# Mutating a nanobody against ribosomal protein bS20

The target was the small ribosomal subunit protein bS20 from Bacteroidota.

Target sequence: MANHKSALKRIRSNEAKRLRNRYQAKTTRTFIKRLRNTEDKAAAQELLKEVTSMLDKLAKKNIIHKNNAANKKSKLTKMVNALG

Starting nanobody (both chains numbered sequentially): QVQLVETGGGLVQAGGSLRLSCAASGNISSLKAMGWFRQAPGKQRELVAAIYSFGIIMYADSVKGRFTISRDNTKGSVYLQMNSLKPEDTAVYYCAADDRVTFGFDYDYWGRGTQVTVSS

All structures and effects on binding below are computed predictions, not measurements, and may be mistaken.

## Mutant 1

With K32N in CDR1 and F103S, D106W and Y109T in CDR3, predicted affinity was lower than for the starting nanobody, which remained the template. Asn32 gave up the salt bridge from Lys32 to target Glu50. Ser103 lost the phenylalanine's packing against target Gln24, Thr27, Met54, Lys57 and Leu58. Trp106 reached target Arg20 and Tyr23, Thr109 stayed out of contact, and the pose shifted. The new packing apparently could not make up for the losses.

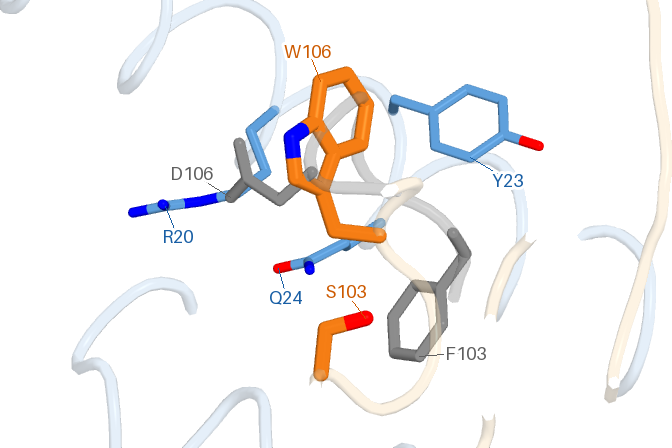
F103S and D106W near target Arg20, Tyr23 and Gln24, with the old binder laid onto the new pose, old side chains gray, new ones orange and target residues blue. The close-ups each come from a single predicted structure, whose polar contacts are dashed; some don't hold up in repeat predictions, and the text doesn't count them.

## Mutant 2

The CDR2 mutations S53I, F54T and M58E scored far below the template. No reliable pose emerged. Binder Phe54 had rested against target Glu46, Leu47 and Glu50, and Met58 against Lys26, Thr27 and Thr30, while Ser53 only grazed Phe31. Replacing the large nonpolar residues at 54 and 58 with polar ones plausibly undermined the loop's packing.

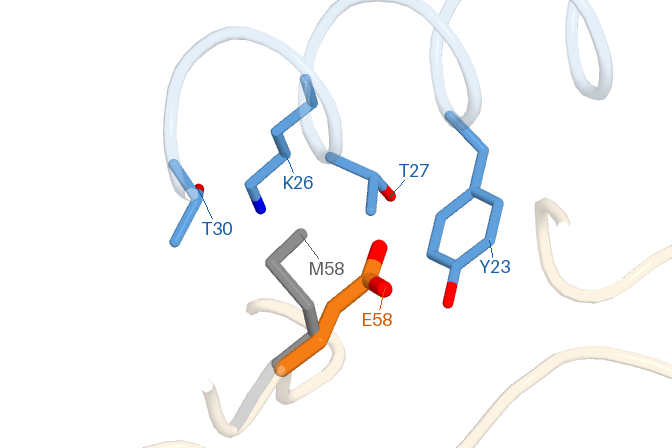
M58E laid onto the earlier pose, near target Tyr23, Lys26, Thr27 and Thr30.

## Mutant 3

Y52F and G55D in CDR2, with V101I and T102M in CDR3, gave a better predicted binder, which became the template. Phe52 lacked the tyrosine's hydrogen bond to target Tyr23 but still packed against Thr27 and Phe31. Asp55 gained a backbone hydrogen bond to target Arg34, and Ile101 kept the valine's contacts with Phe31 and Glu50.

Whereas Thr102 had made no lasting contact, Met102 reached target Gln24, Met54, Lys57 and Leu58, largely taking over from binder Phe103. A long, flexible nonpolar side chain should suit that methionine and leucine patch, though no mutation was tested separately.

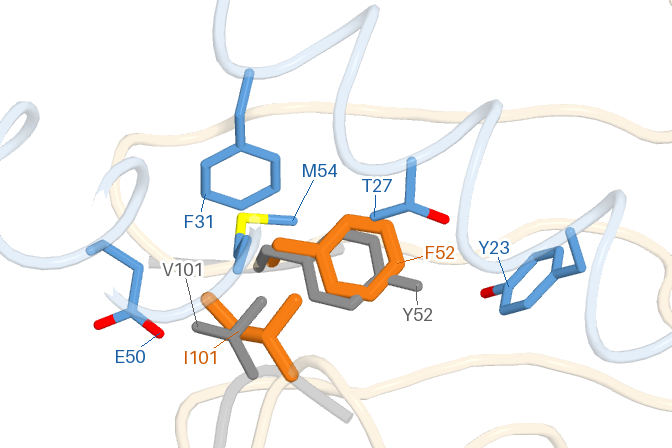
V101I and Y52F among target Tyr23, Thr27, Phe31, Glu50 and Met54.

## Mutant 4

Combining I56Q in CDR2 with I101M and F105W in CDR3 was predicted to be strongly deleterious. The complex could not be modelled with confidence. In the template, Ile56 and Ile101 both contacted target Phe31, and Phe105 lay against Tyr23. A polar glutamine beside that phenyl ring was one possible cause.

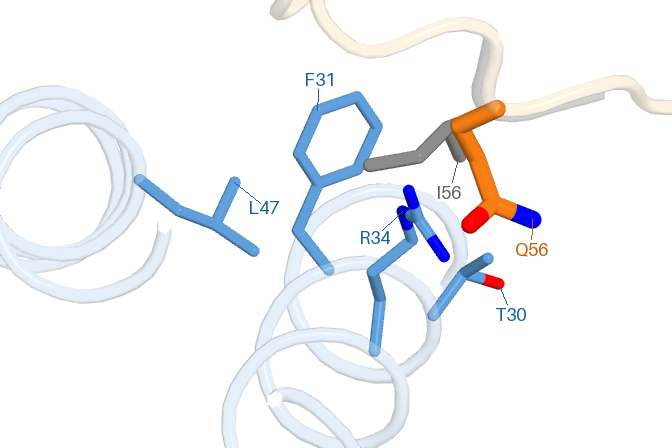
I56Q beside target Thr30, Phe31, Arg34 and Leu47.

## Mutant 5

Predicted affinity was much lower with S53R, I56F and I57V in CDR2 and F103L in CDR3. Yet Arg53 formed salt bridges with target Glu46 and Glu50, and Phe56 added Leu47 to the isoleucine's contacts with Thr30, Phe31 and Arg34. Positions 57 and 103 contributed little before or after. Binder Asp55 lost its backbone hydrogen bond to target Arg34, hinting that the bulkier residues disturbed the fit of CDR2.

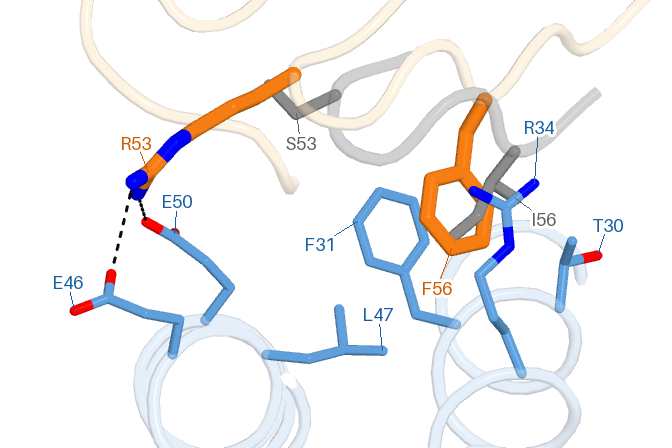
I56F and S53R near target Phe31, Arg34, Glu46, Leu47 and Glu50.

## Mutant 6

F105L alone, in CDR3, was predicted to be neutral, and the template was kept. The phenylalanine's packing against target Tyr23 disappeared, and leucine only brushed Arg20. An aromatic ring at this position therefore seemed dispensable.

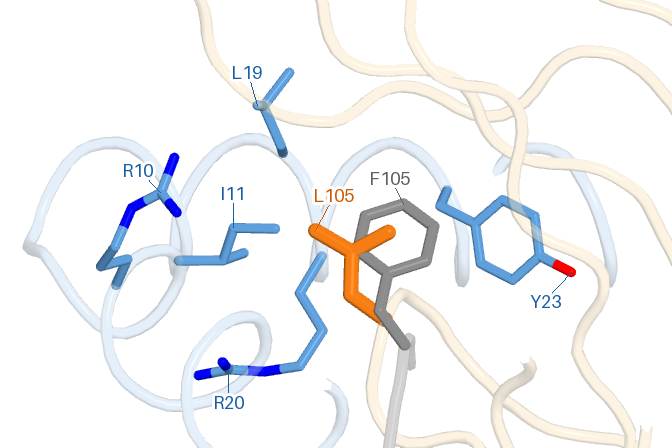
F105L near target Leu19, Arg20 and Tyr23.

## Mutant 7

The single CDR2 mutation F54M scored below the template. Methionine preserved the backbone hydrogen bond to target Arg34 and the packing against Glu46 and Leu47, but binder Ile56 lost contact with target Thr30. The contacts changed little, so the reason was uncertain. A rigid, flat ring may fill this site better than a flexible chain.

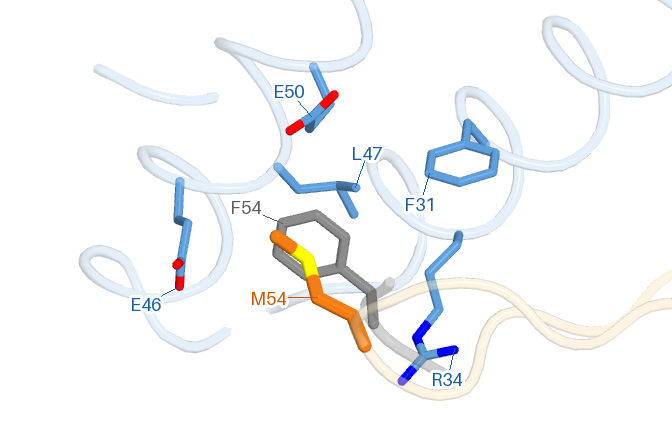
F54M among target Phe31, Arg34, Glu46, Leu47 and Glu50.

## Mutant 8

S53R and Y59L in CDR2, together with F105N in CDR3, left predicted affinity about unchanged and were not carried forward. Arg53 paired with target Glu50, and binder Phe54 gained contact with Phe31. Leu59 stayed at the fringe of target Lys26, while Asn105 lost the packing against Tyr23. Gains and losses may have cancelled. Since arginine at 53 was tolerated here, it was unlikely to explain mutant 5 alone.

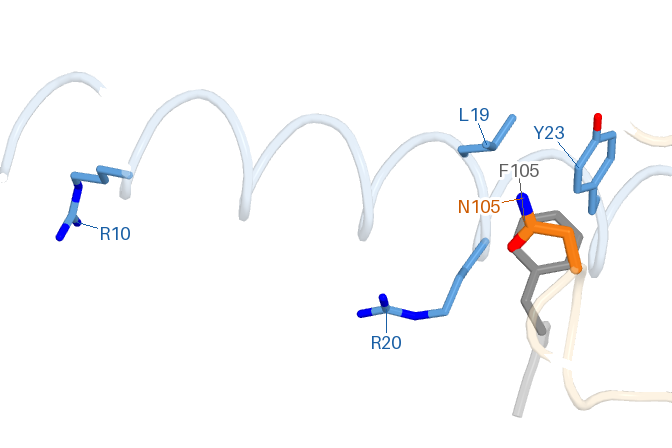
F105N near target Leu19, Arg20 and Tyr23.

## Mutant 9

F54R by itself produced a far poorer predicted binder. No dependable pose was found. Although target Glu46 and Glu50 offered nearby negative charge, this CDR2 residue had also covered Leu47 and lain close to Arg34. Arginine probably sacrificed nonpolar packing and may have been repelled by the target's arginine.

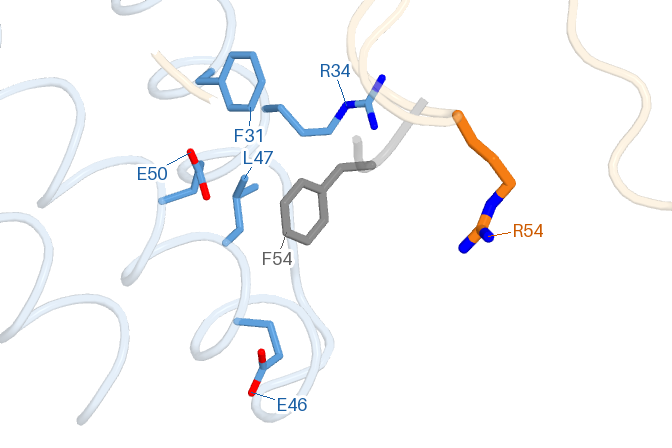
F54R laid onto the earlier pose, near target Arg34, Glu46, Leu47 and Glu50.

## Mutant 10

A50V, D55W and I56W in CDR2, plus G104Y in CDR3, were together predicted to be highly deleterious. The binder's placement became uncertain. Every mutation added bulk: positions 55 and 56 had faced target Arg34, and the small residues at 50 and 104 had skimmed Tyr23. Crowding was a reasonable explanation, though it could not be assigned to one site.

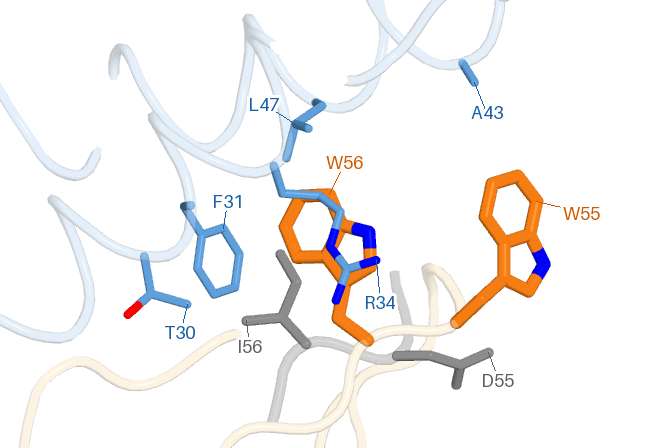
I56W and D55W near target Thr30, Phe31, Arg34 and Leu47.

## Mutant 11

The mutant carrying F52W and S53Y in CDR2 and F103T and D108W in CDR3 scored well below the template. Trp52 added target Tyr23 to its contacts with Thr27 and Phe31, Tyr53 hydrogen-bonded to Glu50, and Trp108 also reached Tyr23. Thr103 remained marginal. The pose shifted, creating a salt bridge from binder Asp106 to target Arg20 and separating binder Ile56 from Thr30. The added contacts did not explain the drop, but the large rings may have forced a less favorable orientation.

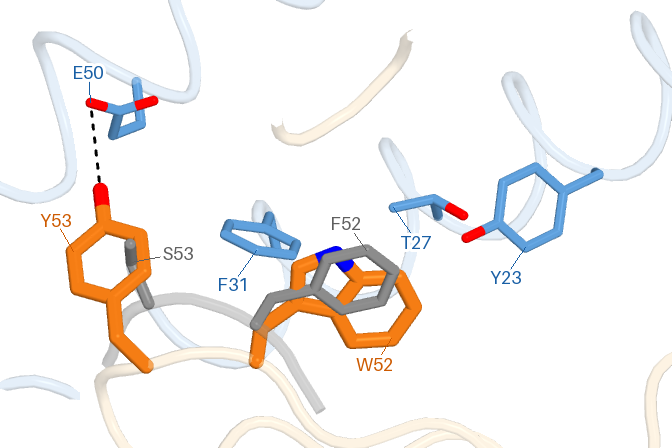
F52W and S53Y beside target Tyr23, Thr27, Phe31 and Glu50.

## Mutant 12

With S53Y, D55S and I56N in CDR2 and I101P in CDR3, predicted affinity was far lower. The model gave no trustworthy arrangement of the chains. Both isoleucines that had packed against target Phe31 were gone, as was the aspartate next to Arg34. Asparagine would be a poor partner for the phenyl ring, and proline might have distorted CDR3.

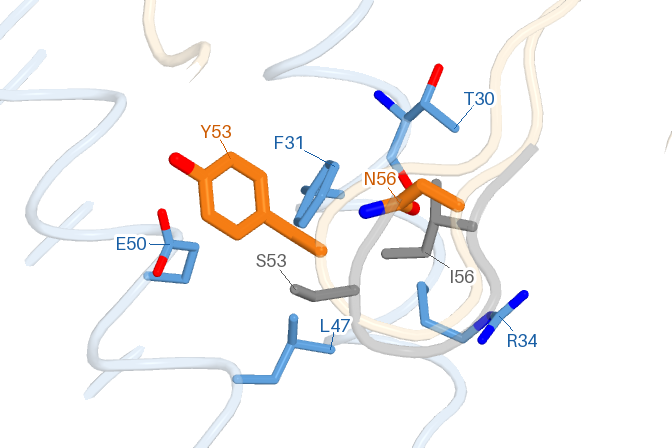
I56N and S53Y laid onto the earlier pose, near target Phe31, Arg34, Leu47 and Glu50.

## Mutant 13

K32Y in CDR1, with M58H and Y59D in CDR2, made a much poorer predicted binder. Its pose was unresolved. In the template, Lys32 and Tyr59 had only slight target contact, whereas Met58 packed against target Tyr23, Lys26 and Thr27. As in mutant 2, a polar replacement for this methionine was a plausible but unisolated cause.

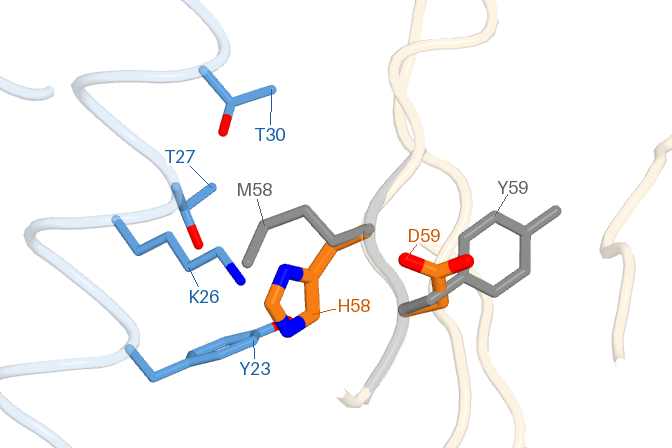
M58H and Y59D laid onto the earlier pose, near target Tyr23, Lys26, Thr27 and Thr30.

## Mutant 14

S53T in CDR2, with F105L and Y107W in CDR3, was predicted to be beneficial, and this mutant became the template. Leu105 packed against target Leu19 as well as Tyr23. Thr53 and Trp107, like the residues they replaced, only grazed target Phe31 and Tyr23, respectively. Elsewhere, binder Ile101 gained a backbone hydrogen bond to target Tyr23, and framework Asp61 a salt bridge to target Arg22. Because F105L alone had been neutral, the gain probably required at least one of its companions, perhaps to settle the loops.

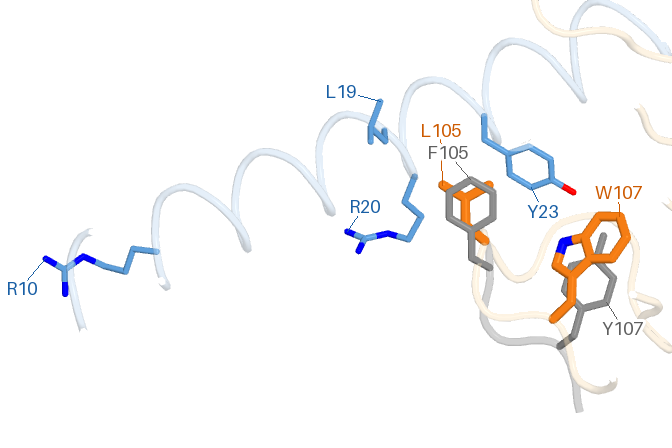
F105L and Y107W near target Leu19, Arg20 and Tyr23.

## Mutant 15

Predicted affinity was higher with the lone CDR2 mutation I57E, which was adopted into the template. Both isoleucine and glutamate lay at the very edge of target Thr30, and the salt bridge from binder Asp61 to target Arg22 was lost. Direct contacts thus offered no explanation. The extra negative charge may have complemented this lysine- and arginine-rich target from a distance.

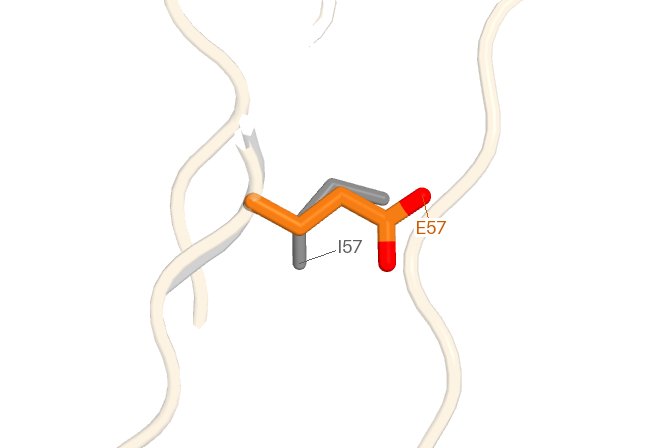
I57E, with no target residue close enough to be drawn.

## Mutant 16

The CDR3 mutations I101T, F103N and G104A scored about level with the template, which was retained. Thr101 kept the backbone hydrogen bond to target Tyr23 and the packing against Phe31, but lost Glu50. Asn103 no longer made a backbone hydrogen bond to target Gln24. Ala104 packed against target Arg20, Tyr23 and Gln24, which glycine had only skimmed, possibly offsetting those losses.

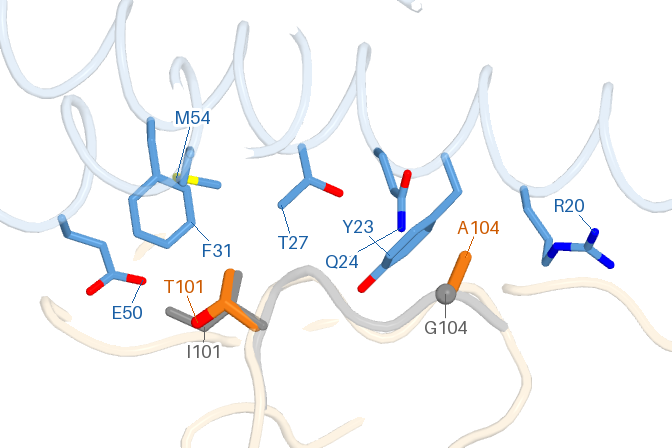
I101T and G104A near target Arg20, Tyr23, Gln24, Phe31 and Glu50.

## Mutant 17

On its own, G104L was predicted to be deleterious. Leucine made only glancing contact with target Arg20. Nearby in CDR3, binder Met102 lost its backbone hydrogen bond to target Gln24 and its packing against Met54 and Leu58. Position 104 seemed to have room for alanine, while a larger side chain apparently displaced the loop.

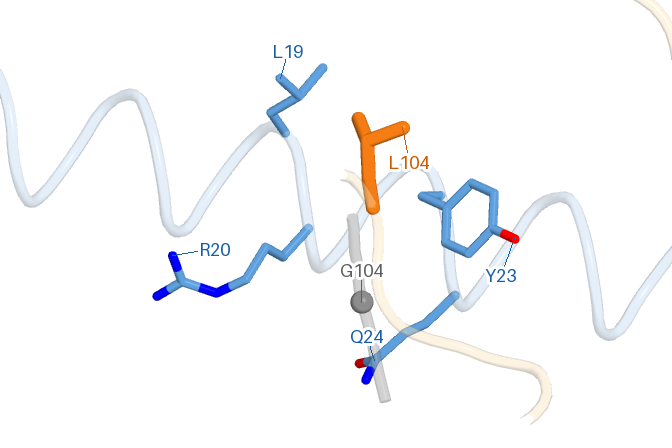
G104L near target Leu19, Arg20, Tyr23 and Gln24.

## Mutant 18

I56Y alone scored far below the template. No convincing pose remained. The CDR2 isoleucine had packed against target Phe31 and Arg34, where a long ring with a polar tip presumably fitted badly. This isolated result made position 56 a stronger suspect in mutants 4, 5, 10 and 12.

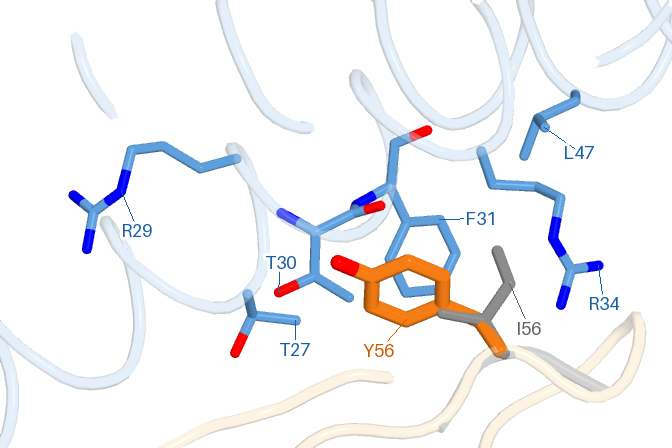
I56Y laid onto the earlier pose, near target Thr30, Phe31, Arg34 and Leu47.

## Mutant 19

F54M, I56M and E57M in CDR2, with L105F in CDR3, gave much lower predicted affinity. Binder Met54 lost target Glu46, while Met56 spread onto Thr30 and Leu47. Contacts at 57 and 105 were unchanged. Binder Lys32 regained its salt bridge to target Glu50, but the backbone hydrogen bonds from Asp55 to target Arg34 and from Phe103 to target Gln24 disappeared. The result fitted the earlier single mutants, which had favored phenylalanine at 54 and glutamate at 57.

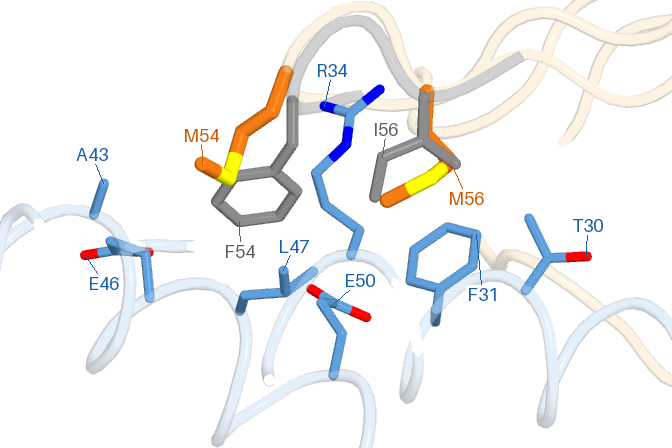
F54M and I56M among target Thr30, Phe31, Arg34, Glu46 and Leu47.

## What the predictions favored

Mutant 15 was the best design overall. It had a confidently modelled interface and scored far above the starting nanobody, carrying Y52F, S53T, G55D, I57E, V101I, T102M, F105L and Y107W.

Final sequence: QVQLVETGGGLVQAGGSLRLSCAASGNISSLKAMGWFRQAPGKQRELVAAIFTFDIEMYADSVKGRFTISRDNTKGSVYLQMNSLKPEDTAVYYCAADDRIMFGLDWDYWGRGTQVTVSS

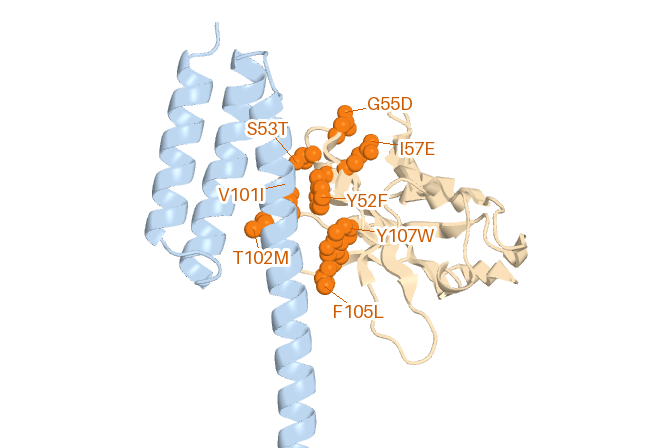
The final complex, with the target pale blue, the binder pale orange and side chains that differ from the start as orange spheres.

The predictions favored well-fitted nonpolar side chains against the target's helices. Binder Phe52, Ile56 and Ile101 gathered around target Phe31, Phe54 covered Glu46 and Leu47, and Met58 lay along Tyr23, Lys26, Thr27 and Thr30. Met102 reached target Met54 and Leu58, while Leu105, Trp107 and framework Leu47 packed against target Tyr23. Backbone hydrogen bonds to target Tyr23, Gln24, Lys26 and Arg34 accompanied this packing, along with a salt bridge from binder Asp61 to Lys26.

The clearest preferences in the binder were phenylalanine at 54, compact and branched isoleucine at 56, glutamate at 57 and a small residue at 104. Methionine at 58 and 102 was supported only by combined mutations. Position 105 was more forgiving, as was 103 once Met102 was present. The predictions argued against polar replacements at 54, 56 and 58, and against bulk at 56 or 104. New salt bridges or aromatic contacts did not reliably raise predicted affinity, especially when the existing fit was disturbed.